The target was the ribosome hibernation promoting factor from Myxococcia, or possibly one domain of it: MNIAITFRQMETTEAVKSYATEKVAKIQKFLRQPMKAQVTLSVQKTLHFAEVEVHSGSEHFHAHEQSEDMYASIDRVIDKLERQVRETKSAERSSRKGADRASQHLLPDVED

The starting design was a 64-residue minibinder: PRNFLFSLWNAGRYTLELEGTAEEILARLEEMARRTDDPEAREMILWGIEIAQREIARQAAAAQ

Computed backbone of the complex, before any changes:
Amino acid sequence: MNIAITFRQMETTEAVKSYATEKVAKIQKFLRQPMKAQVTLSVQKTLHFAEVEVHSGSEHFHAHEQSEDMYASIDRVIDKLERQVRETKSAERSSRKGADRASQHLLPDVED
Amino acid sequence: PRNFLFSLWNAGRYTLELEGTAEEILARLEEMARRTDDPEAREMILWGIEIAQREIARQAAAAQ
């Protein structure tokens, strides 16, 4: 797998580089083919942007997120990508039962 | 504006860190591509060239 991180018009730190690398690397375990993941991080005023594009074989995934905290933006974009990848893999190998079960995953709202 | 380009293997075989404008990064990657014989390292460098080229195009479009 290859991971590229671009810091666009912002300062970079070793902590952010390591965090983004570690989180993105976890996506590979859901992919059969070696991935190429391009991460773009930027800041405008108080908003921290995280964009990730993943290519694996013929598959392509893309997500972006923003928040007031770079680590939160990275977390959200990776969670969004992971869901996309897992849903695509399920659809390829079996029926659409994942889609049928999406409503069952909404039951946490019964908590007070 | 300065940009950083990083490429990592899952096994940690190669790490490449470059700082500069997209044009400076592209030139450095092109020189490295000429000198690198290892196929895995070369694939990573060629992919970095593609990323730098897209950034140059993005900046040119934004300047219009």

The site centred on the target's first strand, roughly Asn2 to Arg8, with neighbouring strands on one side and a helix on the other. The binder's second helix lay across the strands, with Trp47 against the target's Asn2, Ile3, Ala4, Lys36 and Ala37, and Ile51 against Gln38. Binder residues Arg54, Glu55 and Glu17 formed salt bridges with the target's Glu53, Arg8 and Lys17, respectively.

Nothing here was measured, and all structures and effects on binding are a model's predictions. Each step mutated the best design so far, called the template.

The first step, E55P, ranked lower. Glu55 lost its salt bridge to the target's Arg8, which proline hardly reached. The pose shifted, and the binder's Trp47 left the target's Asn2, Ile3 and Ala4. Proline removes both the charge and a backbone hydrogen bond donor in the helix, and either could have mattered.

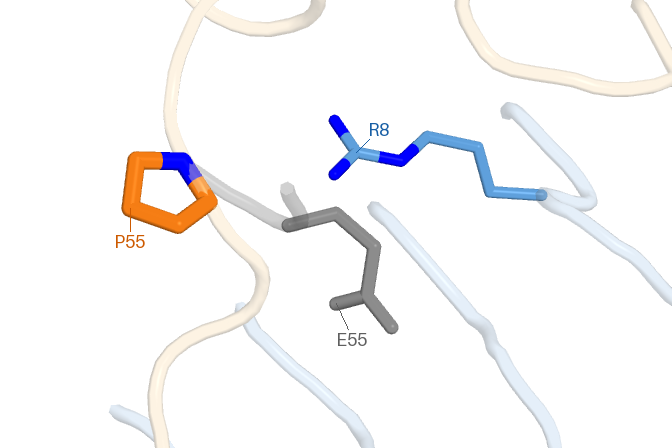
E55P near the target's Arg8, with the old binder laid onto the new pose, the old side chain gray, the new one orange and target residues blue. Each close-up shows one of several predicted models, with close polar atoms joined by dashes; some don't hold up in repeat predictions, and the text doesn't count them.

S7E left predicted affinity about the same. Ser7, in the binder's first strand, had only grazed the target. Glutamate formed a salt bridge with the target's Lys17, and its backbone hydrogen-bonded to Ile5. The cost of pulling charged groups out of water may have offset these gains, and the template stayed.

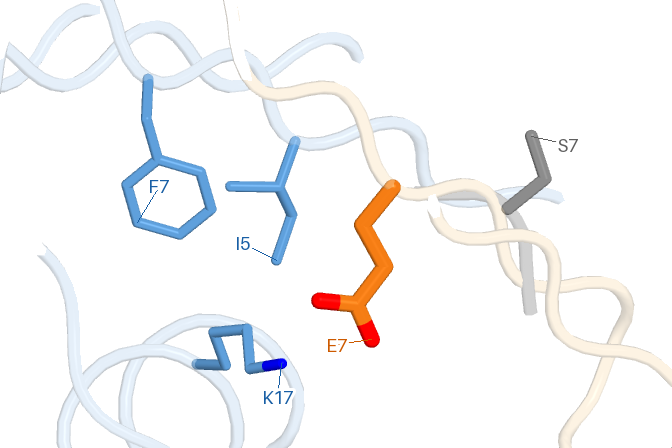
S7E with the target's Ile5, Phe7 and Lys17, the old binder laid onto the new pose.

P1E came out far behind in the prediction. The model could no longer place the binder with confidence. Pro1, at the binder's tip, had made no lasting contact with the target, so the contacts did not explain the drop.

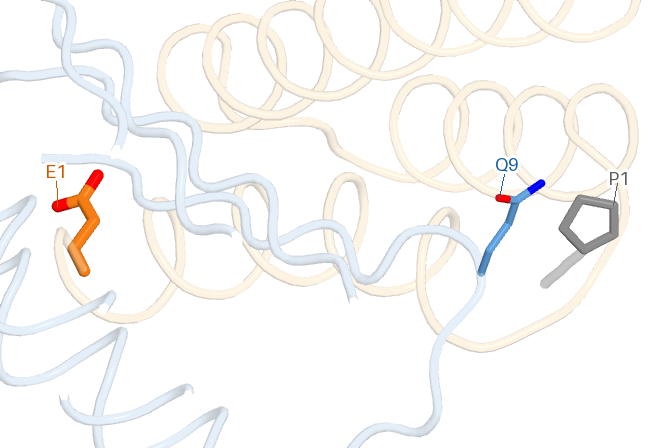
P1E near the target's Gln9, with the variant laid onto the template's pose.

E43R made little difference to the ranking and was not kept. Glu43, in the second helix, had only brushed the target's Lys36, and arginine found no regular partner. The position seemed peripheral enough to tolerate a reversed charge.

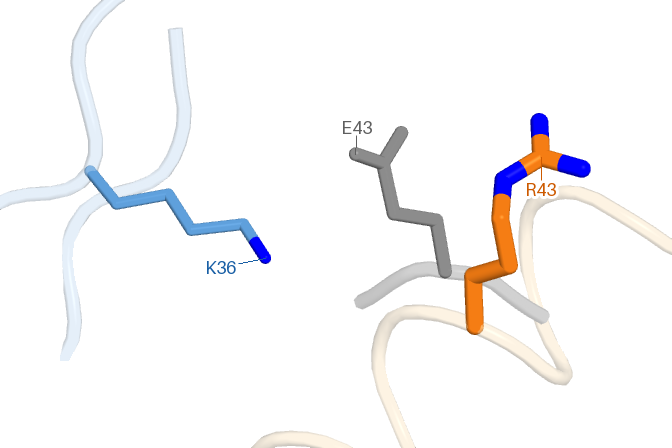
E43R beside the target's Lys36.

With W47S, predicted affinity decreased sharply. Tryptophan had covered the target's Asn2, Ile3, Ala4, Lys36 and Ala37, and with serine no reliable pose emerged. The two small alanines probably leave room for a broad ring, a space serine cannot fill.

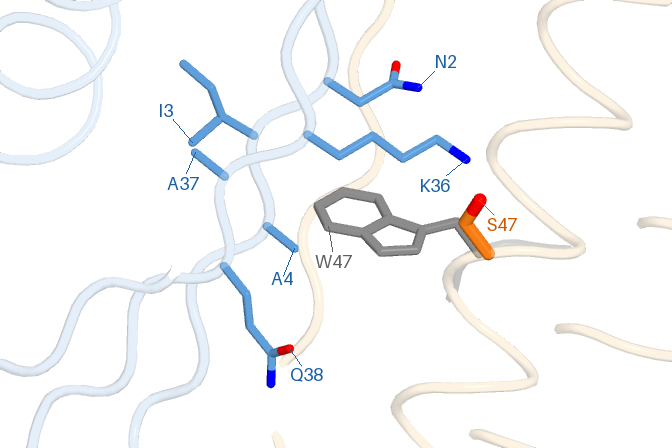
W47S over the target's Asn2 to Ala4 and Lys36 to Gln38, with the variant laid onto the template's pose.

I51W ranked far lower. Like isoleucine, tryptophan rested on the target's Gln38, and it also reached Thr6, but the binder's Arg58 lost its packing against Arg8. The ring may have been too bulky for the helix to sit properly.

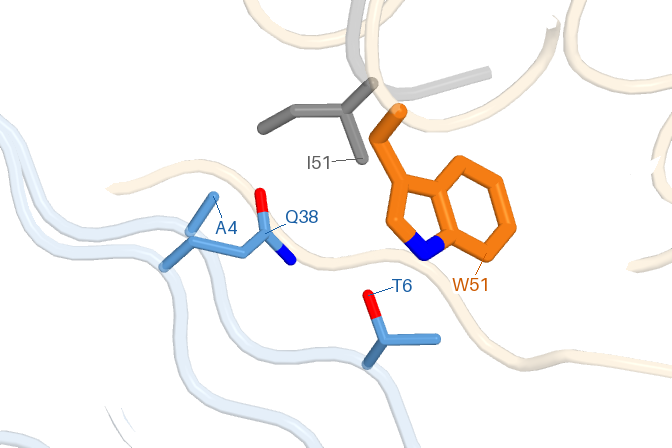
I51W with the target's Ala4, Thr6 and Gln38.

P1N+F4M+W47F+R58Y came out ahead in the prediction and became the template. Phe47 covered much the same patch as tryptophan, trading the target's Ile3 for Gln38. Tyr58 lay against the target's Arg8 without the like-charge repulsion of Arg58, and Glu55 now packed there too. Met4 settled on the target's Thr6, which Phe4 had only skimmed, while Asn1 stayed clear. Relieving the repulsion was a plausible benefit, but no mutation could be credited alone.

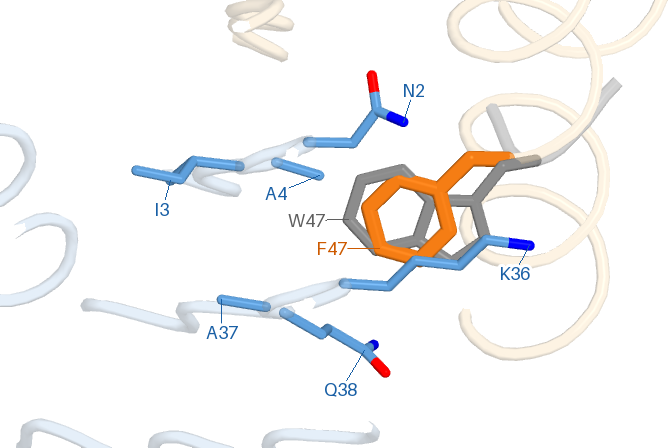
W47F against the target's Asn2 to Ala4 and Lys36 to Gln38.

N3D+N10Q+R54K+E55A was expected to hurt badly. Ala55 gave up both the salt bridge and the packing with the target's Arg8. Lys54 kept the bridge to Glu53 but lacked arginine's hydrogen bond to Gln38. Gln10 still bonded to the target's Asn2, and Asp3 remained marginal. The losses along the helix were the likeliest cause, though the step did not isolate them.

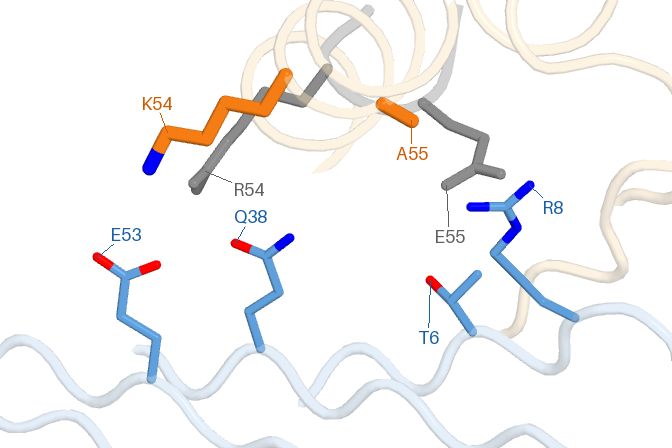
R54K and E55A with the target's Thr6, Arg8, Gln38 and Glu53.

L5A ranked about level, leaving the template unchanged. Alanine preserved leucine's packing and backbone hydrogen bond with the target's Phe7. This position appeared to work mainly through strand pairing, which needs no long side chain.

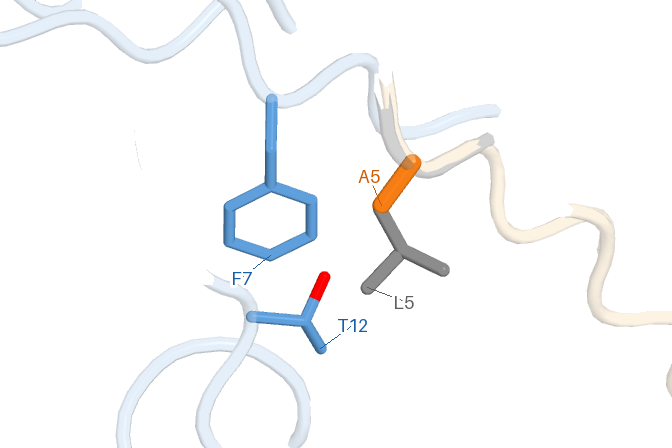
L5A near the target's Phe7 and Thr12.

Predicted affinity fell steeply with A11Q+E43L+F47L+E55F. The model found no convincing pose. The mutations removed the ring at 47 and the acid facing the target's Arg8, and also altered Ala11, whose backbone had bonded to the target's Met1. Their separate effects were unknown.

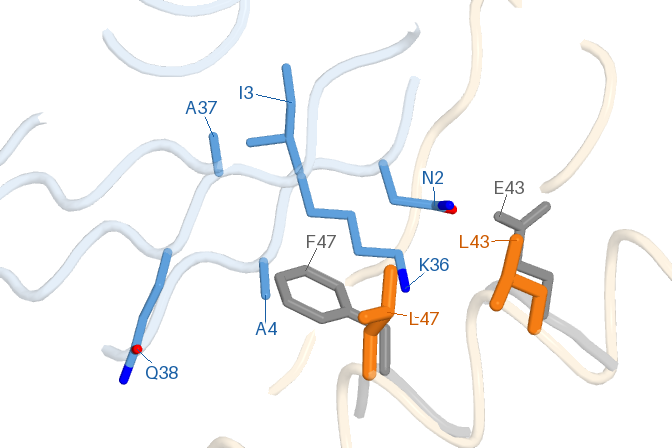
F47L and E43L near the target's Asn2 to Ala4 and Lys36 to Gln38, with the variant laid onto the template's pose.

F47P ranked far below the template. Proline held none of phenylalanine's contacts, and the damage spread: the binder's Phe6, Trp9 and Ala11 lost contacts with the target's Thr6, Thr21 and Met1, respectively. As with serine, the missing ring probably mattered, and proline may also have distorted the helix.

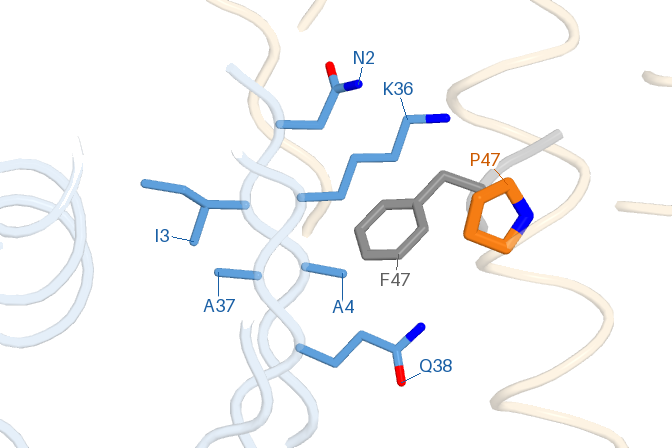
F47P facing the target's Asn2 to Ala4 and Lys36 to Gln38.

M4L+F6L+E43P+R54L was also expected to hurt severely. The binder's placement became uncertain. Met4 and Phe6 had both packed on the target's Thr6, while Arg54 had bonded to Gln38 and Glu53, which leucine cannot do. That loss and another proline in the helix were both suspects.

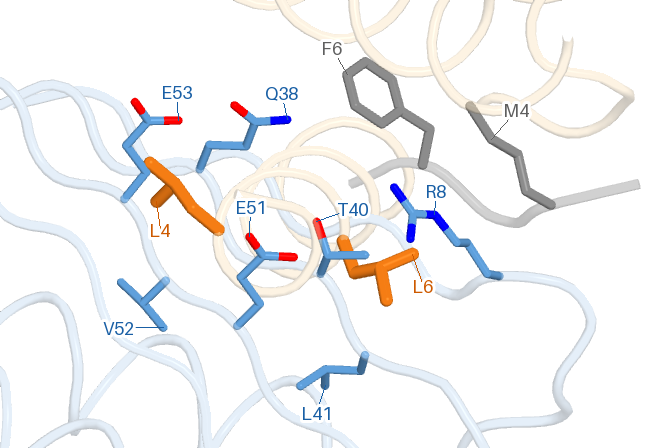
M4L and F6L, with the variant laid onto the template's pose and target residues including Arg8, Gln38, Thr40 and Glu53.

R2Q+F47L+I51L+E55Y finished far behind in the prediction. Again there was no trustworthy pose. Arg2 had packed on the target's Gln9, and the other mutations reshaped the helix face over Ala4, Gln38 and Arg8. Like the earlier F47L combination, this one also removed Glu55, so leucine could not be blamed alone.

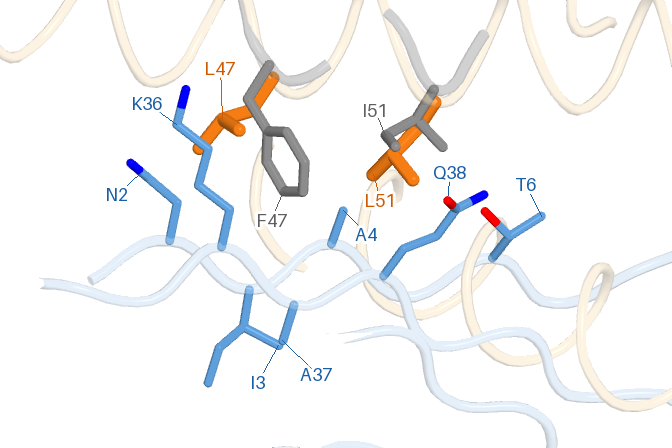
F47L and I51L near target residues including Ala4, Thr6 and Gln38, with the variant laid onto the template's pose.

S7T increased predicted affinity and was carried forward. In this template Ser7 already made a backbone hydrogen bond with the target's Ile5, and threonine kept it. No new contact explained the gain, but threonine's branched side chain favors strands and may have steadied the pairing.

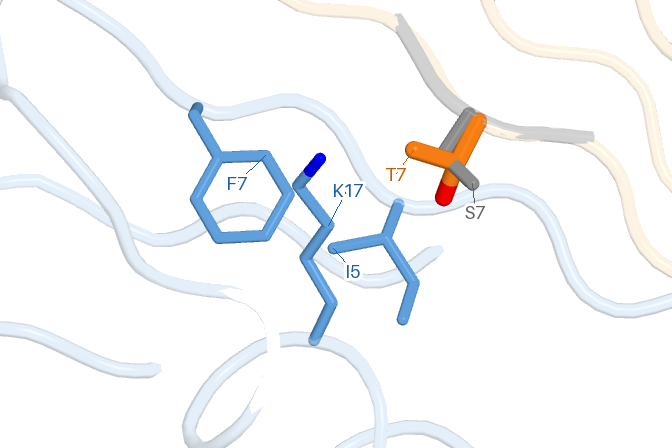
S7T with the target's Ile5, Phe7 and Lys17.

F6E+L8M+E17L+Y58E ranked much lower. The model could not settle on a pose. Glu6 put a charge where phenylalanine had packed on the target's Ala4 and Thr6, and Met8 replaced another residue touching Ala4. Leu17 could not bridge to the target's Lys17, and Glu58 removed the ring beside Arg8. Any of these might have contributed.

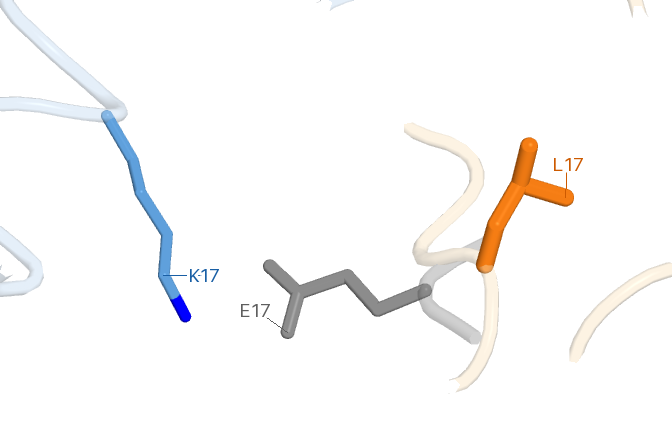
E17L beside the target's Lys17, with the variant laid onto the template's pose.

F6L on its own was expected to help, and joined the template. Leucine touched the target's Ala4 and Thr6 more lightly than phenylalanine had, yet the binder's Thr7 gained packing on Lys17, and Ile51 on Ala4. The smaller side chain may have let its neighbours sit closer. F6L had appeared in an unfavorable combination earlier, a reminder that a group's result says little about each member.

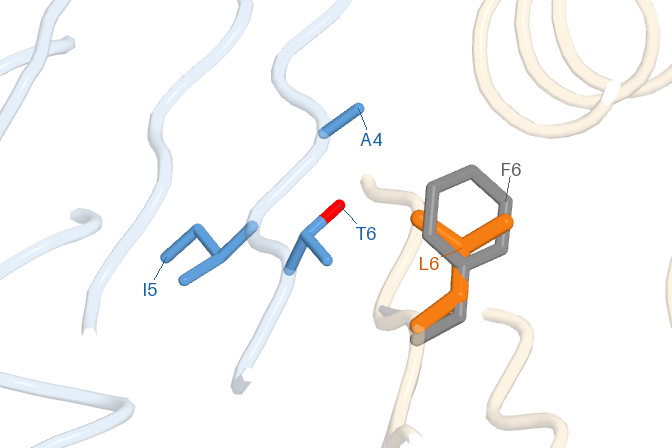
F6L with the target's Ala4, Ile5 and Thr6.

With M4Q+L5M+N10M+I51R, predicted affinity dropped a long way. Arg51 gained hydrogen bonds to the target's Thr6 and Thr40, but left Ala4 and brought positive charge close to Arg8. Gln4 lost the packing on Thr6, and Met10 the hydrogen bond to Asn2. Met5 kept its backbone bond to Phe7, while the binder's Thr7 slipped off Lys17. Together, these costs apparently outweighed the new bonds.

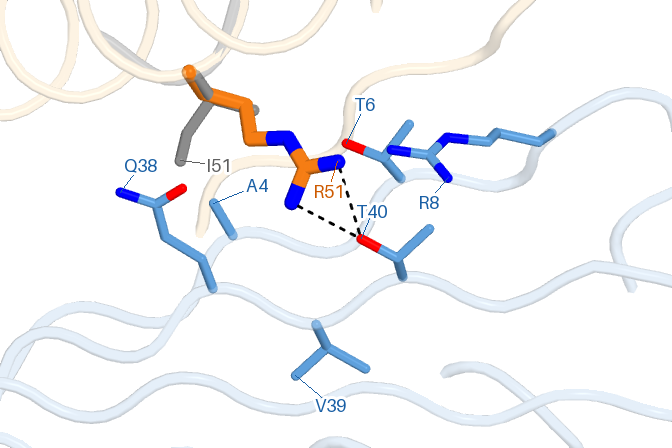
I51R with target residues including Ala4, Thr6, Arg8, Gln38 and Thr40.

The best design overall carried P1N+F4M+F6L+S7T+W47F+R58Y. It ranked far above the start, with a confidently predicted interface: NRNMLLTLWNAGRYTLELEGTAEEILARLEEMARRTDDPEAREMILFGIEIAQREIAYQAAAAQ

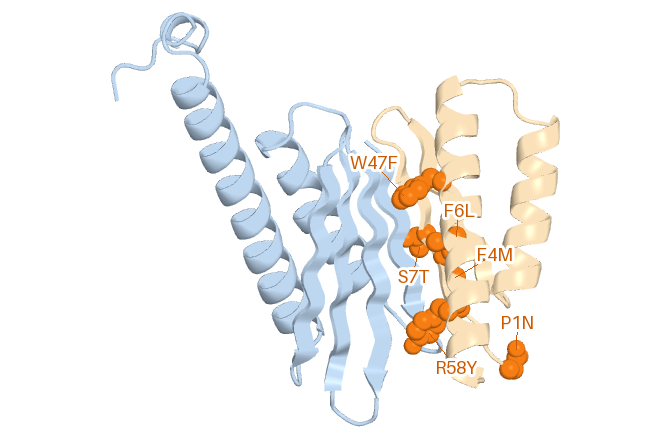
The final complex, with the target pale blue, the binder pale orange and side chains that differ from the start as orange spheres.

For this target, the predictions favored a binder that pairs with the first strand and covers the adjoining surface with a helix. Binder positions 3, 5, 7, 9 and 11 made backbone hydrogen bonds to the target's Gln9, Phe7, Ile5, Ile3 and Met1. Threonine was preferred at 7, leucine beat phenylalanine at 6, and alanine sufficed at 5. The best design also had Met4 on the target's Thr6, Trp9 reaching Thr21 and Ala25, and Glu17 paired with Lys17, though none was tested alone.

On the helix, the predictions favored an aromatic ring at 47, over the target's Ala4 and Ala37, and a modest hydrophobic residue such as isoleucine at 51. The best design paired Arg54 with the target's Gln38 and Glu53, and set Glu55 and Tyr58 around Arg8. The predictions argued against serine at 47, tryptophan at 51, proline in the binding helix and, for unclear reasons, glutamate at 1. More tentatively, they discouraged removing the helix's salt bridges or placing positive charge beside the target's Arg8.